Target, a bacterial methyltransferase type 11 domain-containing protein: MNAETTWVDAGCGNNIMVEGFGGKNKYAVGVDVETPEQTTAPFVKADLKKLPFEDNSADLVTLRFVVEHLPSISEDFADIVRVLKKGGEVVVLTTNLRCPFIFTARLIPFAIKNTLIQKLFKVSDDDVFKTYHQLNSPAQFQRGIDGLKLKQLIFISDLNSTRKPVFLLFLAWHILTMPKFLHSFRMNILGVYEKT

Starting binder, an 85-residue miniprotein: MSERERRKKLAERMNERDDKFDKELLEEIKKTKSPSEAAKEIIIFFLSDMLTVRQKLSYQFGLIDEERYDKEIEDSKEDLKRDLQ

The target site is a largely hydrophobic sheet (including Thr62, Val91, Leu93, Ile154, Leu190 and Val192), bordered by helices carrying Met17 and Phe21, and Phe167 through Met178. All structures and binding outcomes here are computed predictions, not measurements. Each round is compared with the template, meaning the best design so far.

Round 1 is p.Pro35Leu + p.Phe46Met. The starting binder has no reliable pose, so neither old residue has contacts to report. From what the model says, the pair likely enhances binding greatly, and it becomes the template. Loop residue Leu35 rests on target Val192. Met46, in the binder's second helix, nestles among target Met17, Thr62, Arg64, Val91 and Leu93, its backbone hydrogen-bonding to Arg64. Flexible methionine may fit where a rigid ring cannot, though either replacement could be responsible.

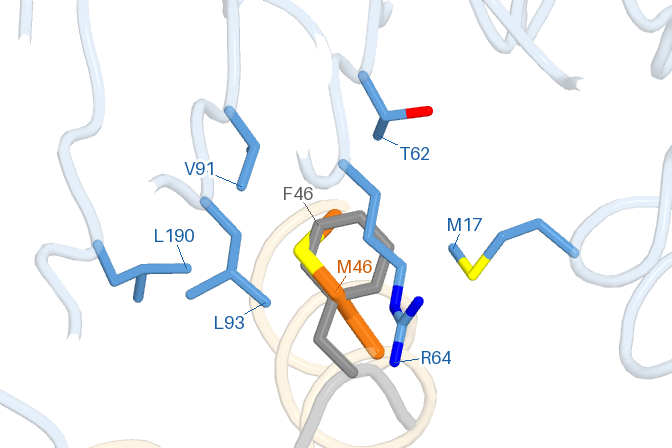
Position 46 in p.Phe46Met with target Met17, Thr62, Arg64, Val91 and Leu93; old side chains are gray, new ones orange and target residues blue. Only one of the repeated predictions is pictured each time, with dashes for its possible hydrogen bonds; a bond that most other predictions lack is treated as absent in the text.

Round 2 is p.Glu41Arg + p.Leu47Ile, both in the second helix. Glu41 touches target Phe21 and forms a salt bridge with Lys24; Leu47 meets target Leu93 and Ile156. Computed binding is essentially unaltered, and the template stays. Arg41 keeps only Phe21 and Ile47 only Ile156, suggesting that the salt bridge is dispensable.

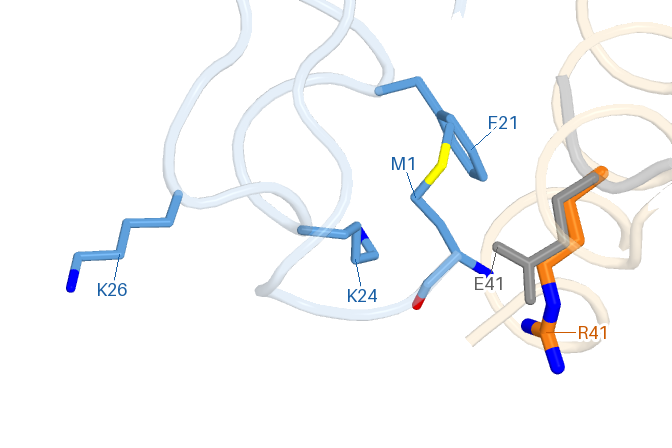
The p.Glu41Arg replacement near target Phe21 and Lys24.

Round 3 is p.Met46Ala + p.Gln60Ala. Met46 occupies its pocket on the sheet, while Gln60, further along the helix, touches target Phe167 and makes a backbone hydrogen bond with Lys164. The modelled variant is seemingly a far weaker binder and is discarded. No reliable pose remains. Emptying the pocket is a plausible cause, but Gln60 is shortened too.

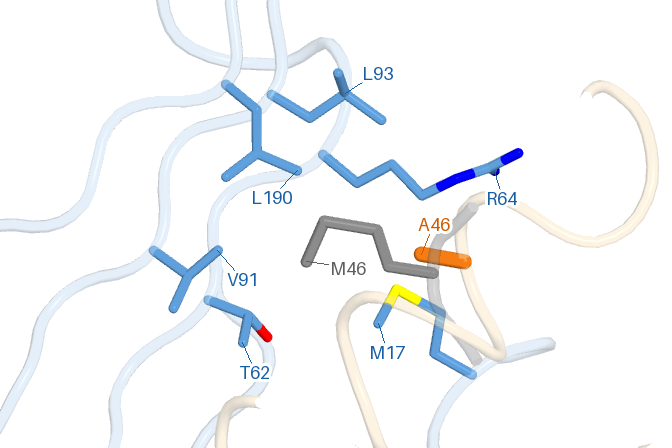
The p.Met46Ala replacement amid target Met17, Thr62, Arg64, Val91 and Leu93.

Round 4 is p.Arg17His + p.Ile43Ala. Arg17, in the binder's first helix, leans on target Met178; Ile43 covers target Val91 and Leu190. Afterwards, predicted affinity is about level with the template, which stays. His17 has no lasting contact and Ala43 reaches only Leu190. New contacts elsewhere, such as binder Phe21 with target Met178, may compensate.

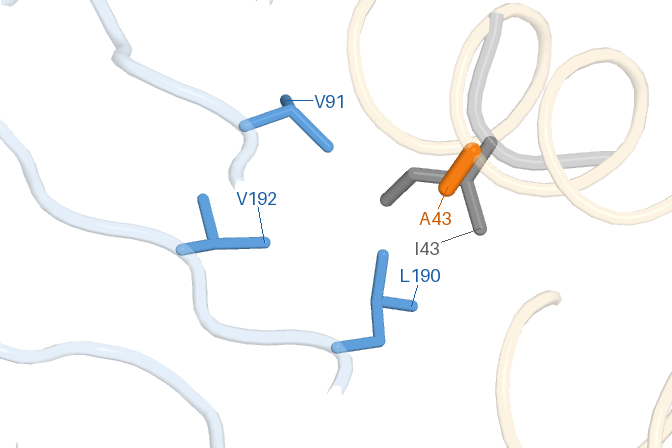
The p.Ile43Ala replacement over target Val91, Leu190 and Val192.

Round 5 is p.Ser36Thr + p.Glu41Leu. Loop residue Ser36 hydrogen-bonds to target Glu89 through backbone and side chain; Glu41 meets target Phe21 and Lys24. According to the model, the pair likely diminishes binding sharply, so it is dropped. The pose becomes unreliable. Since arginine is tolerated at 41, losing the salt bridge seems an insufficient explanation; threonine may crowd the loop, or leucine may be too nonpolar.

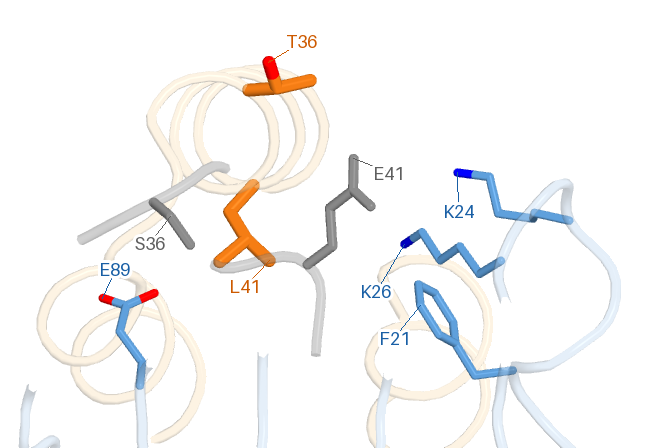
The p.Ser36Thr + p.Glu41Leu variant laid onto the earlier pose, with target Phe21, Lys24 and Glu89.

Round 6 is p.Arg17Lys + p.Asp18Asn. Arg17 touches target Met178, and Asp18 hydrogen-bonds to target His174. The calculation gives tighter binding, and this becomes the template. Both contacts survive, while binder Met14, Phe21 and Ile29 gain target Ile175, Met178 and Ile154 respectively, though some other contacts lapse. Neutral asparagine may suit this greasy target helix better than aspartate, but its effect is not separated from lysine's.

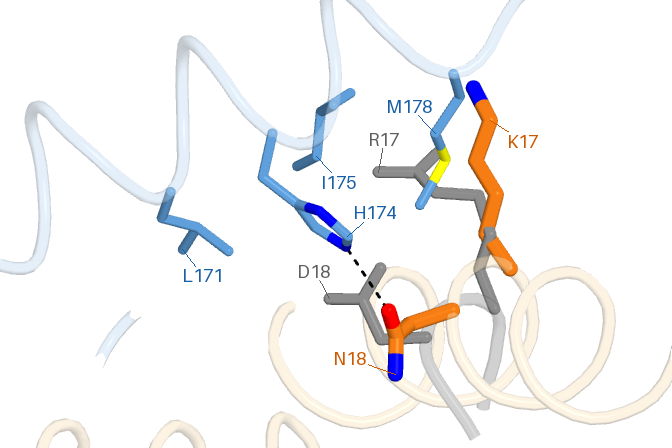
The p.Arg17Lys + p.Asp18Asn pair beside target Leu171, His174, Ile175 and Met178.

Round 7 is p.Ile29Ala + p.Ile43Ala + p.Leu57Phe + p.Gln85Phe. On the target, Ile29 touches Ile154; Ile43 covers Val91, Leu190 and Val192; Leu57 meets Leu171; and terminal Gln85 meets Lys24. In the modelled complex this looks a much weaker binder, and it is rejected. Phe57 adds target Phe167 and Phe85 adds target Phe21, but Ala29 loses contact and Ala43 keeps only Leu190. Trimming both isoleucines may leave the sheet too bare.

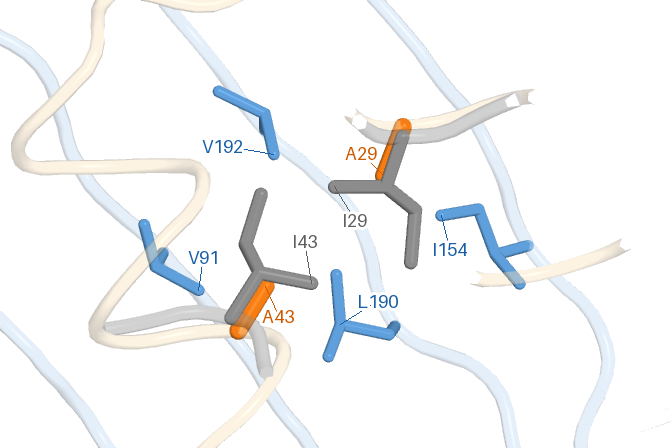
The p.Ile29Ala + p.Ile43Ala replacements facing target Val91, Ile154, Leu190 and Val192.

Round 8 is p.Ser36Thr + p.Lys56Leu. Ser36 bonds to target Glu89. Lys56, in the second helix, lies along target Leu159, Asn160 and Phe167, hydrogen-bonding to Asn160. A large affinity loss is expected, so the template stands. Thr36 keeps a hydrogen bond to Glu89 but loses the backbone one, and Leu56, shorter and unable to bond through its side chain, disengages. Either could matter, and Thr36 also features in round 5.

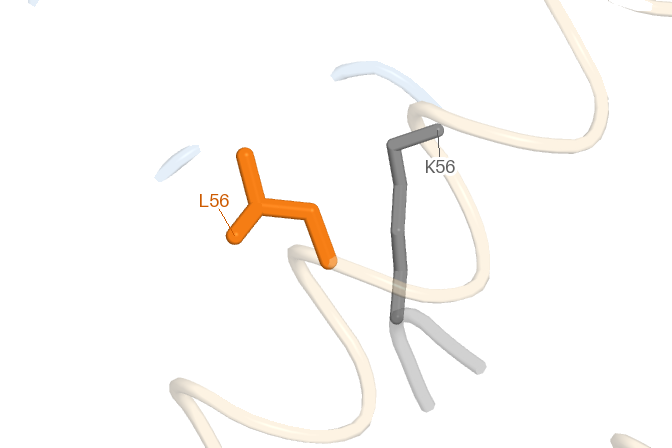
The p.Lys56Leu replacement, with the old binder laid onto the new pose and no target residue near enough to draw.

Round 9 is p.Asn18Val + p.Ile43Val. Asn18 bonds to target His174, and Ile43 spans target Val91, Leu190 and Val192. The model indicates that these likely diminish binding greatly, and neither is kept. Val18 merely grazes Leu171, Val43 loses Val192, and the binder's first helix lets go of Ile175 and Met178. Given that even alanine is tolerated at 43 in round 4, Val18 is the likelier cause.

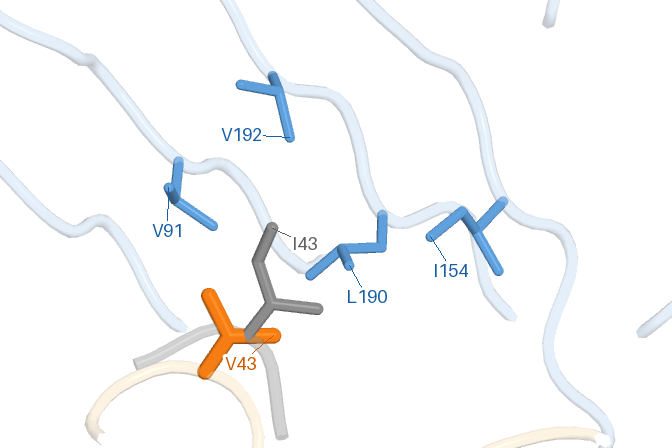
The p.Ile43Val replacement with target Val91, Leu190 and Val192.

Round 10 is p.Glu41Gln + p.Gln60Ile. In this template, Glu41 touches target Met1 and Phe21 and bonds to the Met1 backbone; Gln60 engages target Lys164 and Phe167. Computed binding is far weaker, and the variant is set aside. Gln41 preserves the old contacts. Ile60 touches Thr162, Lys164 and Phe167 but loses the backbone hydrogen bond, perhaps because a branched, nonpolar side chain sits poorly here.

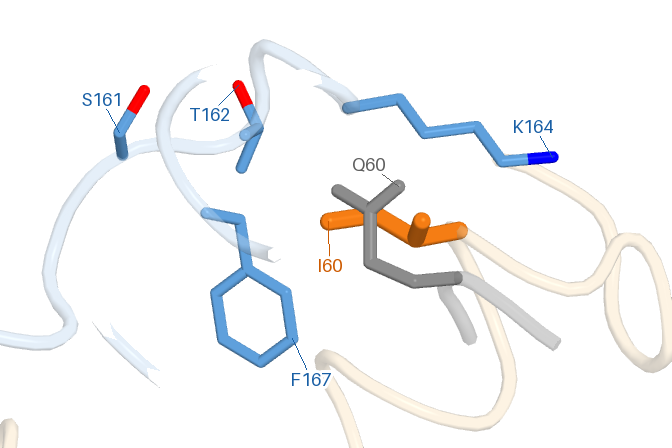
The p.Gln60Ile replacement beside target Thr162, Lys164 and Phe167.

Round 11 is p.Thr32Asn + p.Glu41Gln. Loop residue Thr32 only brushes target Gln152, while Glu41 engages target Met1 and Phe21. As modelled, the variant is seemingly no different as a binder, so the template remains. Asn32 gains a hydrogen bond to Gln152, and Gln41 again mimics glutamate. That tolerance points toward Ile60 as the problem in round 10.

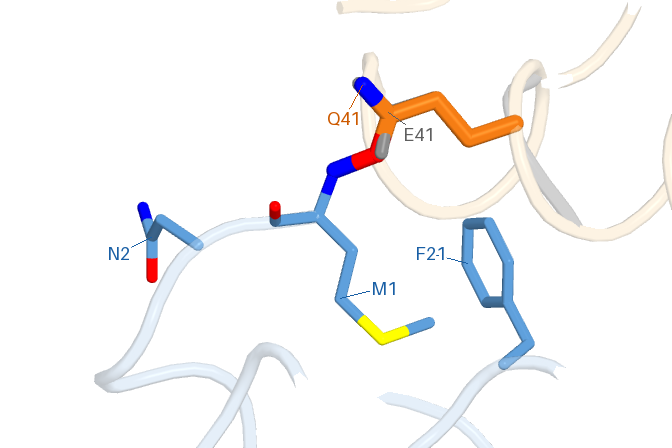
The p.Glu41Gln replacement near target Met1, Asn2 and Phe21.

Round 12 is p.Ile42Val + p.Ile43Ala. Ile42 sits among target Met1, Trp7, Met17, Phe21, Leu60 and Thr62, with Ile43 on the sheet alongside. Predicted affinity roughly matches the template, which is retained. Val42 holds Trp7, Leu60 and Thr62 and picks up Val91, which Ala43 relinquishes. Smaller hydrophobic residues apparently suffice, perhaps helped by binder Thr32 and Leu35 reaching target Gln152.

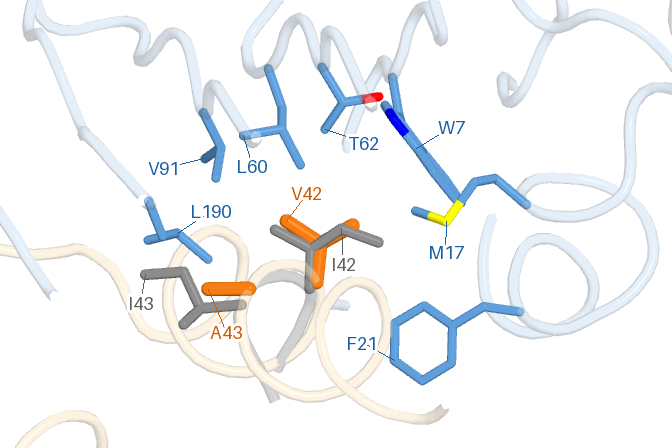
The p.Ile42Val + p.Ile43Ala pair against target Trp7, Leu60, Thr62, Val91 and Leu190.

Round 13 is p.Leu25Tyr + p.Ala39Val + p.Glu41Phe + p.Lys56Arg. On the target, Leu25 grazes Ile154 and Ile156, Ala39 grazes Glu89, Glu41 bonds to Met1, and Lys56 bonds to Asn160. Going by the model, the set likely diminishes binding severely, and it is not adopted. Tyr25 meets Ile156, Val39 meets Glu89, Val91 and Val192, and Arg56 bonds to Asn160 and the Leu159 backbone. However, Phe41 loses its hydrogen bond, as does binder Asn18. The added bulk may displace the helices, with no single culprit identifiable.

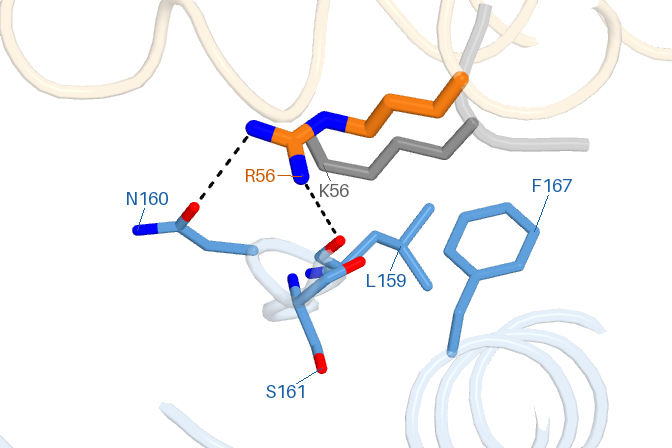
The p.Lys56Arg replacement alongside target Leu159, Asn160 and Phe167.

Round 14 is p.Ile29Phe + p.Phe45Gln. Ile29 touches target Ile154; Phe45, in the second helix, covers target Met17, Gly20 and Phe21. The computed result is much weaker binding, leaving the template in place. Phe29 retains Ile154, while Gln45 loses Gly20. A flat ring probably covers the surface exposed by glycine better than a polar amide, although Phe29 could also interfere.

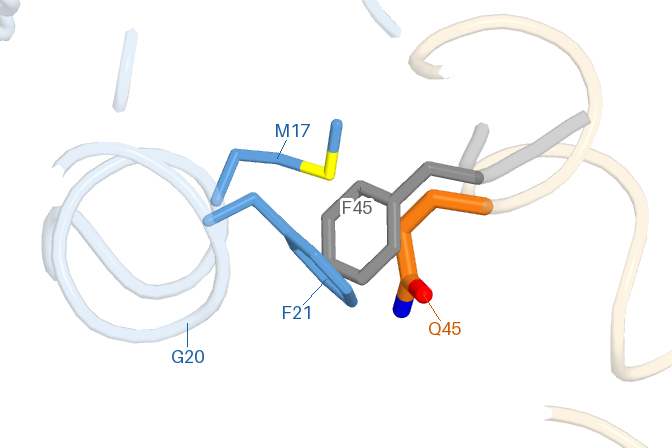
The p.Phe45Gln replacement facing target Met17, Gly20 and Phe21.

Round 15 is p.Met14Leu + p.Asp22Gln + p.Glu41Gln + p.Ile43Ala. On the target, Met14 touches Leu171 and Ile175, Glu41 engages Met1 and Phe21, and Ile43 covers the sheet; Asp22 has no lasting partner. The modelled variant appears a stronger binder and becomes the template. Leu14 keeps Ile175, Gln22 stays unengaged, Gln41 preserves its contacts and Ala43 keeps Leu190. Binder Lys17 gains target Ile175, and binder Phe21 trades Met178 for Ser157 and His174. The contacts do not clearly explain the gain, and no replacement is isolated.

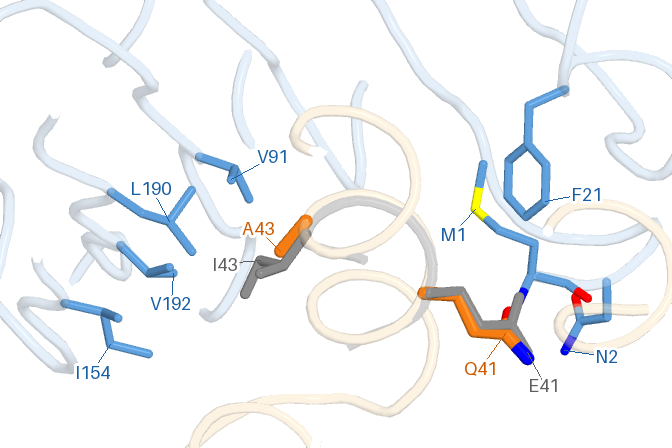
The p.Glu41Gln + p.Ile43Ala replacements with target Met1, Phe21, Val91 and Leu190.

Round 16 is p.Asn18Ser + p.Phe45Asp. Asn18 bonds to target His174, and Phe45 covers target Met17, Gly20 and Phe21. Affinity is predicted to fall far below the template's, so both are discarded. Ser18 only skims Leu171 and His174, and Asp45 retains just Phe21. Serine is probably too short for the bond, and a carboxylate ill suited to this nonpolar patch.

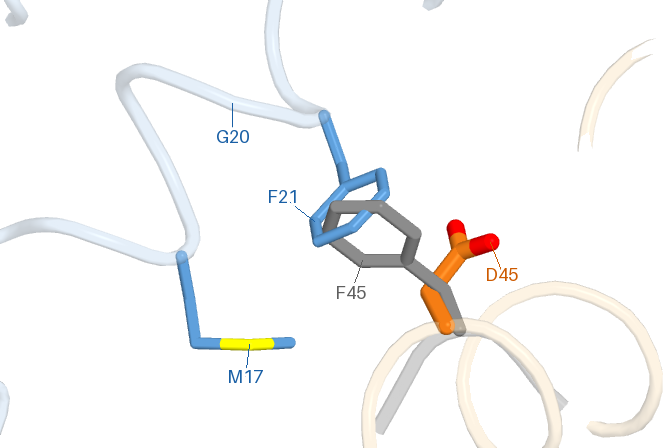
The p.Phe45Asp replacement by target Met17, Gly20 and Phe21.

The best design is the round 15 template, predicted to bind far better than the start, with a confidently modelled interface. It carries p.Met14Leu + p.Arg17Lys + p.Asp18Asn + p.Asp22Gln + p.Pro35Leu + p.Glu41Gln + p.Ile43Ala + p.Phe46Met.

Final binder: MSERERRKKLAERLNEKNDKFQKELLEEIKKTKSLSEAAKQIAIFMLSDMLTVRQKLSYQFGLIDEERYDKEIEDSKEDLKRDLQ

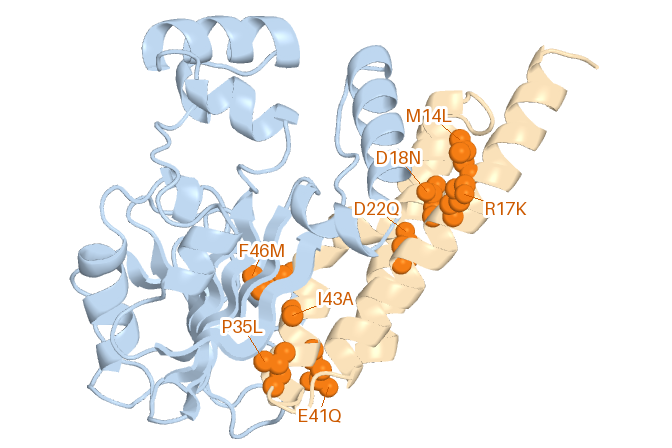
The final complex, with the target pale blue, the binder pale orange and side chains differing from the start as orange spheres.

For this target, the predictions favor a hydrophobic second helix: methionine at binder position 46 in the sheet pocket, phenylalanine at 45 over target Gly20, and isoleucine or valine at 42. Leu35, Leu47 and Met50 extend that surface. Around it, they favor hydrogen bonds from binder Asn18 to target His174, Ser36 to Glu89, Lys56 to Asn160 and Gln60 to Lys164. Position 43 can be small, and 41 accepts glutamate, glutamine or arginine.

They disfavor polar residues at 45, alanine at 46, threonine at 36, hydrophobic residues at 41, replacing Ile29, Asn18, Lys56 or Gln60, and enlarging several side chains at once. Each warning rests on combined replacements, so treat it as an inference.